Biochemist: What is the starting design, and how does it sit on its target, an adenosine deaminase from Gammaproteobacteria?

Target: MNPLIKALPKVELHIHIEGTLEPDLMFSLAKRNKISLPYKNRDELKAAYQFTNLQSFLNLYYAGTNVLQTEEDFYDLTWSYIEKIHPQNVRHTELFFDPQTHTSRDIPIGVVIQGIHQALIQAQKQYHISSS

Starting antibody Fv: VH: QVQLQQSDAELVKPGASVKISCKASGYDILYSEMHWVKQKPEQGLEWIGYIYPYNDNTKYNEKFKGKATLTADKSSSTAYMQLNSLTSEDSAVYFCKMSGHRYWGQGTTLTVSS VL: DIVMTQSQKFMSTSLGNRVSVTCKASQNILYFLAWFQQKPGQSPKTLIYSSKTRPSGVPDRFTGSGSGTDFTLTINNVQSEDLAEYFCQQYAETPRTFGGGTKLEIK

Structure prediction before any mutation:
Amino acid sequence: MNPLIKALPKVELHIHIEGTLEPDLMFSLAKRNKISLPYKNRDELKAAYQFTNLQSFLNLYYAGTNVLQTEEDFYDLTWSYIEKIHPQNVRHTELFFDPQTHTSRDIPIGVVIQGIHQALIQAQKQYHISSS
Amino acid sequence: QVQLQQSDAELVKPGASVKISCKASGYDILYSEMHWVKQKPEQGLEWIGYIYPYNDNTKYNEKFKGKATLTADKSSSTAYMQLNSLTSEDSAVYFCKMSGHRYWGQGTTLTVSS
Amino acid sequence: DIVMTQSQKFMSTSLGNRVSVTCKASQNILYFLAWFQQKPGQSPKTLIYSSKTRPSGVPDRFTGSGSGTDFTLTINNVQSEDLAEYFCQQYAETPRTFGGGTKLEIK
Repeated sequence: MNPLIKALPKVELHIHIEGTLEPDLMFSLAKRNKISLPYKNRDELKAAYQFTNLQSFLNLYYAGTNVLQTEEDFYDLTWSYIEKIHPQNVRHTELFFDPQTHTSRDIPIGVVIQGIHQALIQAQKQYHISSS
Repeated sequence: QVQLQQSDAELVKPGASVKISCKASGYDILYSEMHWVKQKPEQGLEWIGYIYPYNDNTKYNEKFKGKATLTADKSSSTAYMQLNSLTSEDSAVYFCKMSGHRYWGQGTTLTVSS
Repeated sequence: DIVMTQSQKFMSTSLGNRVSVTCKASQNILYFLAWFQQKPGQSPKTLIYSSKTRPSGVPDRFTGSGSGTDFTLTINNVQSEDLAEYFCQQYAETPRTFGGGTKLEIK
């Protein structure tokens, strides 16, 4: 990567926060919440992230959203994304989430919003990353 | 602004039960995990478990299953921890805290003595 | 269970110095680590969470670093009110676990 390009301020648009969940975090949250994943270990999960069709993507997406249970989980999801984009010099991000994916699992919408919002507040404060 | 107020120190006899309260103000307890921590000088800090008051879901450290029972009263924004079959090993300071790393109660000292 | 090890139980320093308190996890906990300060007779106070995030009201002379298994709390320009015990805690999985603590003293 050209060092000048890495230094340029960037904007990231149309990010669904649930889709930012990476293998190590997904496995950690599953263990933290004692939720079974349809993958035997971290290596199998990481291999599944190399999906080649829509169905395998959707399987990962829903396995990932299933591990998100508490305000702390949504904070940690969002903060993991912030920590990823900060070194890339992203200064603004547009974040979305899917309310029904969580409310259909009996997760109150207030839990989801509070977790995400607290992480975004901290991102502005600590890294000057704005969001919408 | 958020405050966690715990019930007063307790002096109890072996074999008894005690119920320690933790009342939250300045925030809606319904949507936050309430954690409980035990502290003895020689053993440091131990995580007991949490309750999620929205749906009463609990997670316990296996070491405290059967010893501790976590409950919450949503209408009064109060979480409770009941400790059963008390022995001298249960003498400690017990803390509640909201969201694993943010707010701590002032602590409740439990003394189990004949 | 994840074992959190603070290899130094006691540390001594002089006012104004820089000190580092270390904490090692028995397995990868990403950055799900918090640091707490506890003075005698008081409840713990959160200094750092998410490995390096400082809550409002915590002086900027406290910094956290590390990820994975090796973590450090650094106290710059040590003040008299920093004399306390410091604990790390992982919240990557259940049960949450604490380090054994490091007591900081001034010579």

Structural biologist: It lies across a largely helical surface. The heavy chain meets target Thr70, Glu71, Pro108 and Val111, while the light chain covers the stretches around target Arg32, Asp76 and Lys125. Numbering is sequential along each chain. All structures and binding effects here are computed predictions, not measurements.

Biochemist: What does heavy-chain E33I/Y52M do?

Structural biologist: Predicted affinity falls sharply. Glu33 originally hydrogen-bonds to target Thr70, and Tyr52 rests against target Val111. The mutant has no reliable pose, so the cause is unclear.

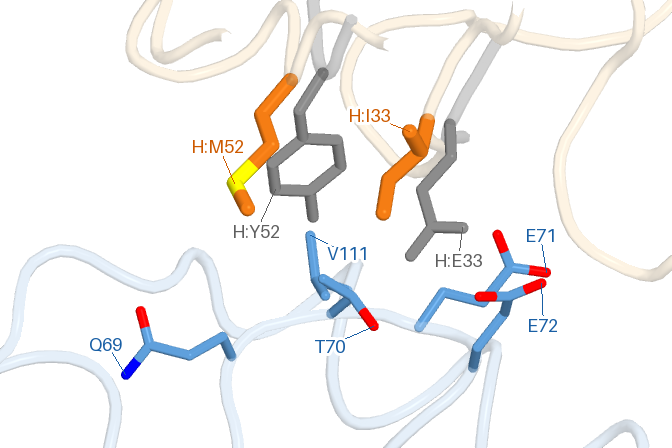
Heavy-chain E33I/Y52M near target Thr70 and Val111, with old side chains gray, new ones orange and target residues blue. Only one of the repeated predictions is pictured each time, with dashes for its possible hydrogen bonds; only those that persist from model to model count as bonds in the text.

Biochemist: And light-chain Y31Q/E93D?

Structural biologist: Predicted binding is about unchanged. Gln31 keeps a hydrogen bond to target Ser80 but loses the ring's packing against Trp79, while Asp93 gains salt bridges to target Lys31 and Lys34. These may cancel, and the starting design stays.

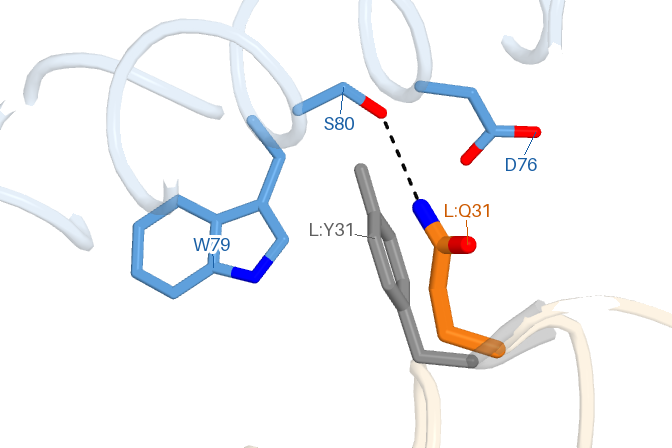
Light-chain Y31Q beside target Asp76, Trp79 and Ser80.

Biochemist: What about heavy-chain Y31L with light-chain R96Y?

Structural biologist: The pair is predicted to weaken binding. The pose changes, and Leu31 meets target His86 and Asn89 instead of Val111. Arg96 pairs with target Glu72, whereas Tyr96 finds no lasting partner, so that salt bridge may help position the antibody.

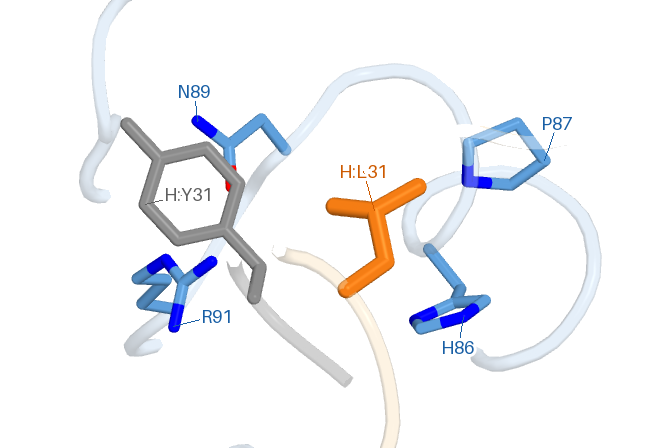
Heavy-chain Y31L near target His86 and Asn89, with the old binder laid onto the new pose.

Biochemist: How does light-chain S56I/T94S fare?

Structural biologist: It is predicted to be harmful. Ile56 trades a hydrogen bond to target Lys125 for packing. Ser94 loses threonine's bond to the target Arg32 backbone and only grazes Lys34. Either loss could matter.

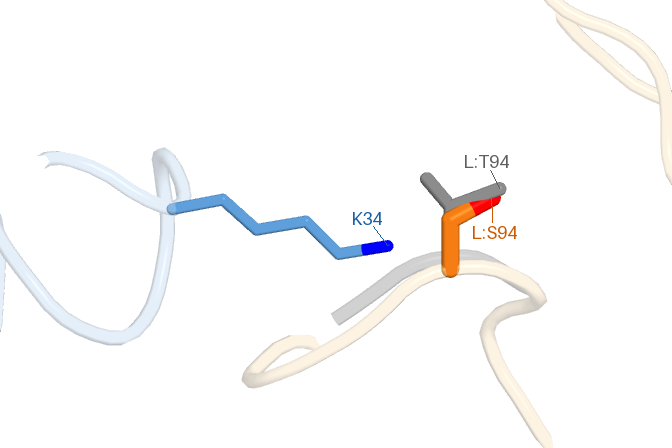
Light-chain T94S beside target Lys34, with the old binder laid onto the new pose.

Biochemist: And heavy-chain Y31I with light-chain S56D?

Structural biologist: Predicted affinity rises, making this the best design so far. Ile31 lies against target Gln114 instead of Val111, and Asp56 turns the hydrogen bond with target Lys125 into a salt bridge. Opposite charges are a plausible explanation, though either substitution could contribute.

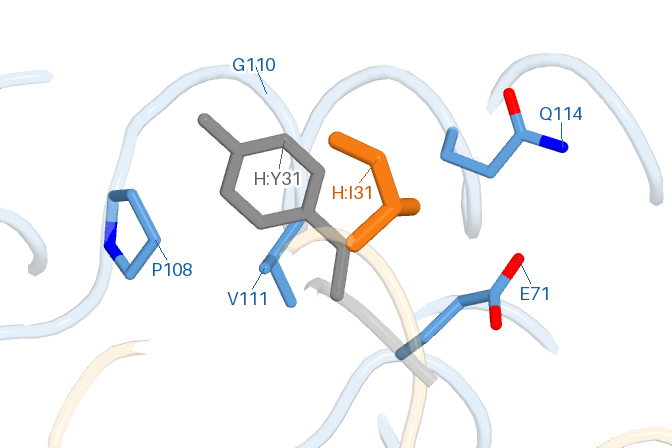
Heavy-chain Y31I near target Val111 and Gln114.

Biochemist: From there, what does light-chain F32A/D56A do?

Structural biologist: It is predicted to weaken binding greatly. Alanine lacks both the bulk that Phe32 sets against target Leu25 and Asp76 and the charge that Asp56 offers target Lys125. With no dependable pose, that explanation remains an inference.

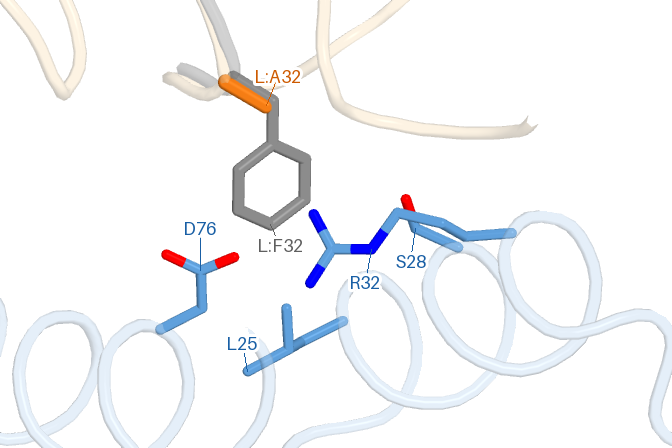
Light-chain F32A near target Leu25 and Asp76, with the mutant laid onto the earlier design's pose.

Biochemist: What about light-chain Y31F/F32L?

Structural biologist: Predicted affinity rises greatly, and this becomes the best design so far. Phe31 gives up the hydrogen bond to the target Ser80 backbone, but keeps its packing on Trp79 and Ser80 and adds Asp76. Leu32 holds target Asp76 while releasing Leu25. The slimmer side chains may fit better together. Heavy-chain Glu62 also gains a salt bridge to target Lys34.

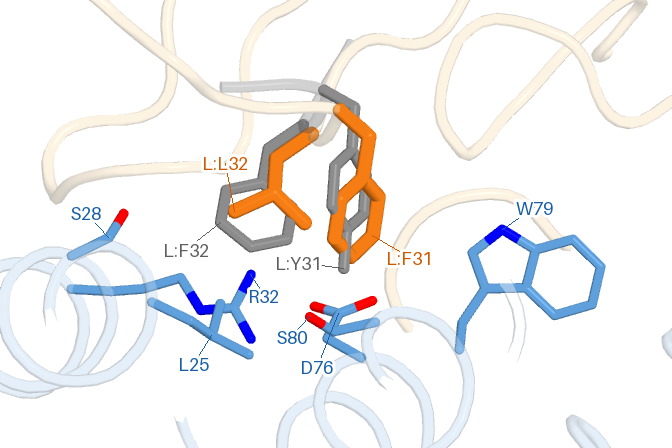
Light-chain Y31F/F32L near target Leu25, Asp76, Trp79 and Ser80.

Biochemist: And light-chain L32F/Y91S on that design?

Structural biologist: This is predicted to be very harmful. Phe32 regains target Leu25, and Ser91 keeps its backbone bond to target Arg32 while adding a hydrogen bond to Glu72. The heavy-chain Glu62 bridge and light-chain Thr94's packing on target Arg32 disappear, but the contacts hardly explain so large a drop. Leucine may suit position 32 better, or the Tyr91 ring may support its loop.

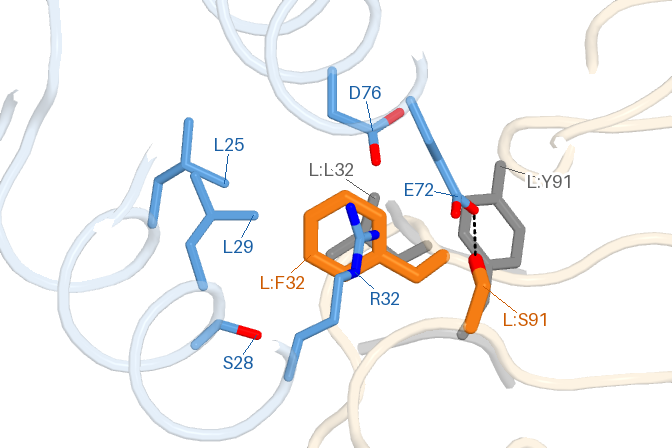
Light-chain L32F/Y91S near target Leu25, Arg32, Glu72 and Asp76.

Biochemist: How about light-chain E93D/T94L?

Structural biologist: It is predicted to be harmless, but no improvement. Asp93 adds a salt bridge to target Lys31. Leu94 loses the bond to the target Arg32 backbone yet still covers Arg32 and Lys34, unlike the earlier serine, suggesting that bulk counts here. The heavy-chain Glu62 bridge is lost.

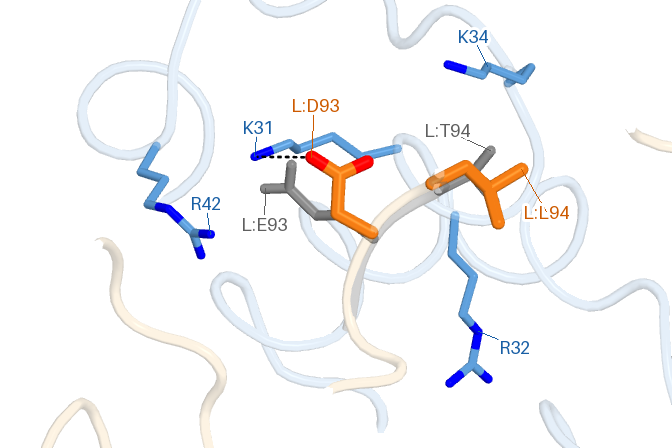
Light-chain E93D/T94L beside target Lys31, Arg32 and Lys34.

Biochemist: What does heavy-chain S32T/H101Y do?

Structural biologist: Predicted affinity holds steady. Thr32 keeps the hydrogen bond to target Glu71 and adds packing, and Tyr101 leans on target Glu72, which histidine only brushes. Heavy-chain Tyr27 loses its bond to Glu71, perhaps offsetting those gains.

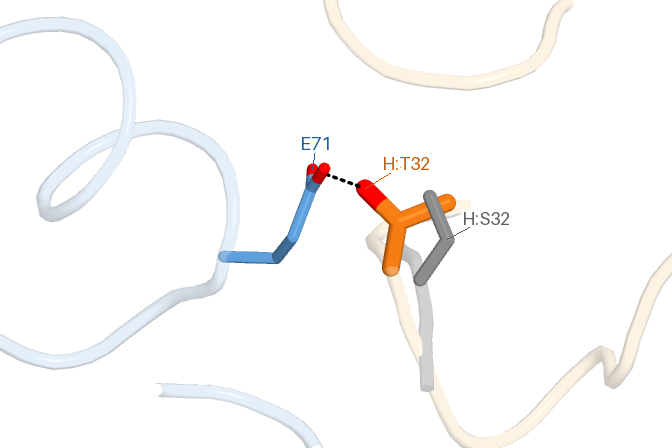
Heavy-chain S32T beside target Glu71.

Biochemist: And heavy-chain E33L with light-chain L30I?

Structural biologist: The pair is predicted to be neutral. Leu33 still touches target Thr70 and removes a negative charge near Glu71 and Glu72, but the hydrogen bond to Thr70 goes. So do the heavy-chain Ser32 bond and Glu62 bridge. Ile30 meets target Asp24 and Leu25 just as leucine does.

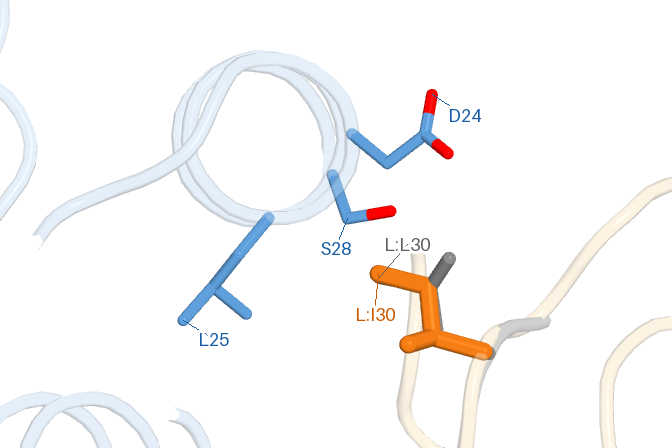
Light-chain L30I beside target Asp24 and Leu25.

Biochemist: What about heavy-chain G100I/R102Q?

Structural biologist: Predicted binding barely moves. Ile100 reaches target Glu72, which glycine scarcely meets, while Gln102 forfeits arginine's salt bridge to target Glu71. The new packing may compensate.

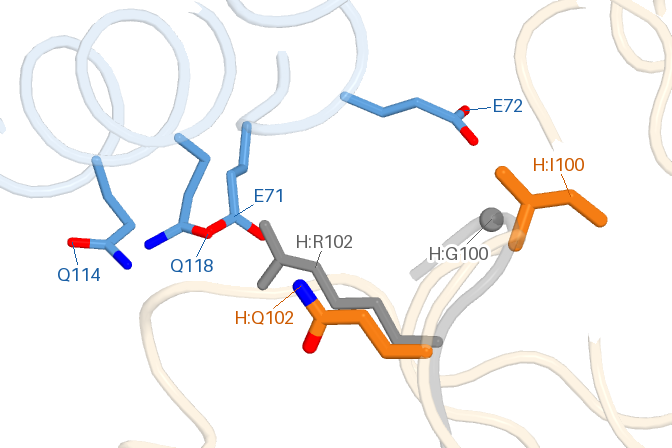
Heavy-chain G100I/R102Q near target Glu71 and Glu72.

Biochemist: And heavy-chain G100K with light-chain Y49D?

Structural biologist: Predicted affinity stays level. Lys100 lies along target Glu72 and Tyr75 and forms a salt bridge with Asp76, suiting this acidic patch. However, Asp49 loses tyrosine's packing and hydrogen bond with target Tyr75, and the heavy-chain Glu62 bridge goes.

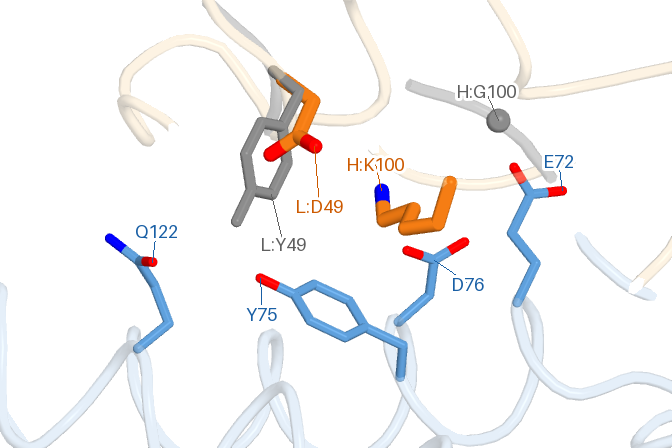
Heavy-chain G100K and light-chain Y49D near target Glu72, Tyr75 and Asp76.

Biochemist: What does heavy-chain Y52L with light-chain T94L do?

Structural biologist: It is predicted to be harmless, without a gain. Leu52 contacts target Thr70 instead of Val111, and Leu94 again covers target Arg32 and Lys34 without threonine's hydrogen bond. Heavy-chain Glu33 and Tyr54 gain bonds to the target backbone, while the Glu62 bridge is lost.

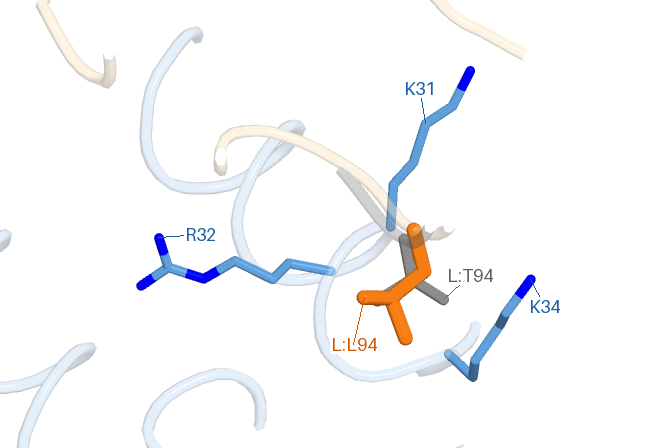
Light-chain T94L beside target Lys31, Arg32 and Lys34.

Biochemist: Which design comes out best?

Structural biologist: The one carrying heavy-chain Y31I and light-chain Y31F/F32L/S56D. It is predicted to bind far more strongly than the start, with a confidently modelled interface.

Final design: VH: QVQLQQSDAELVKPGASVKISCKASGYDILISEMHWVKQKPEQGLEWIGYIYPYNDNTKYNEKFKGKATLTADKSSSTAYMQLNSLTSEDSAVYFCKMSGHRYWGQGTTLTVSS VL: DIVMTQSQKFMSTSLGNRVSVTCKASQNILFLLAWFQQKPGQSPKTLIYSSKTRPDGVPDRFTGSGSGTDFTLTINNVQSEDLAEYFCQQYAETPRTFGGGTKLEIK

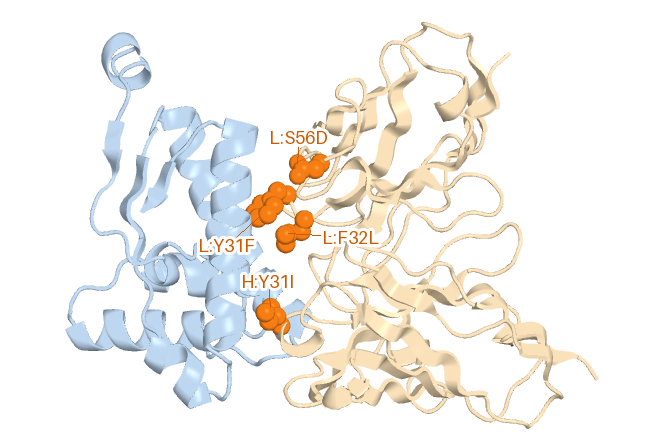
The final complex, with the target pale blue, the binder pale orange and side chains that differ from the start as orange spheres.

Biochemist: So what does this target want from a binder?

Structural biologist: The predictions favor hydrophobic light-chain Phe31 and Leu32 against target Asp76, Trp79 and Ser80, and an acid at light-chain 56 facing target Lys125, alongside heavy-chain Ile31 on target Gln114. They also favor keeping light-chain Tyr91 by target Arg32, Arg96 paired with target Glu72, and threonine or leucine at light-chain 94. Heavy-chain contacts around target Glu71 and Glu72 tolerate several changes, and extra salt bridges do not guarantee a gain.

They argue against shrinking light-chain 32 and 56 to alanine, placing serine at light-chain 91 or 94, and combining heavy-chain E33I/Y52M. Since every substitution comes with a partner, these preferences are firmer for pairs than for single residues.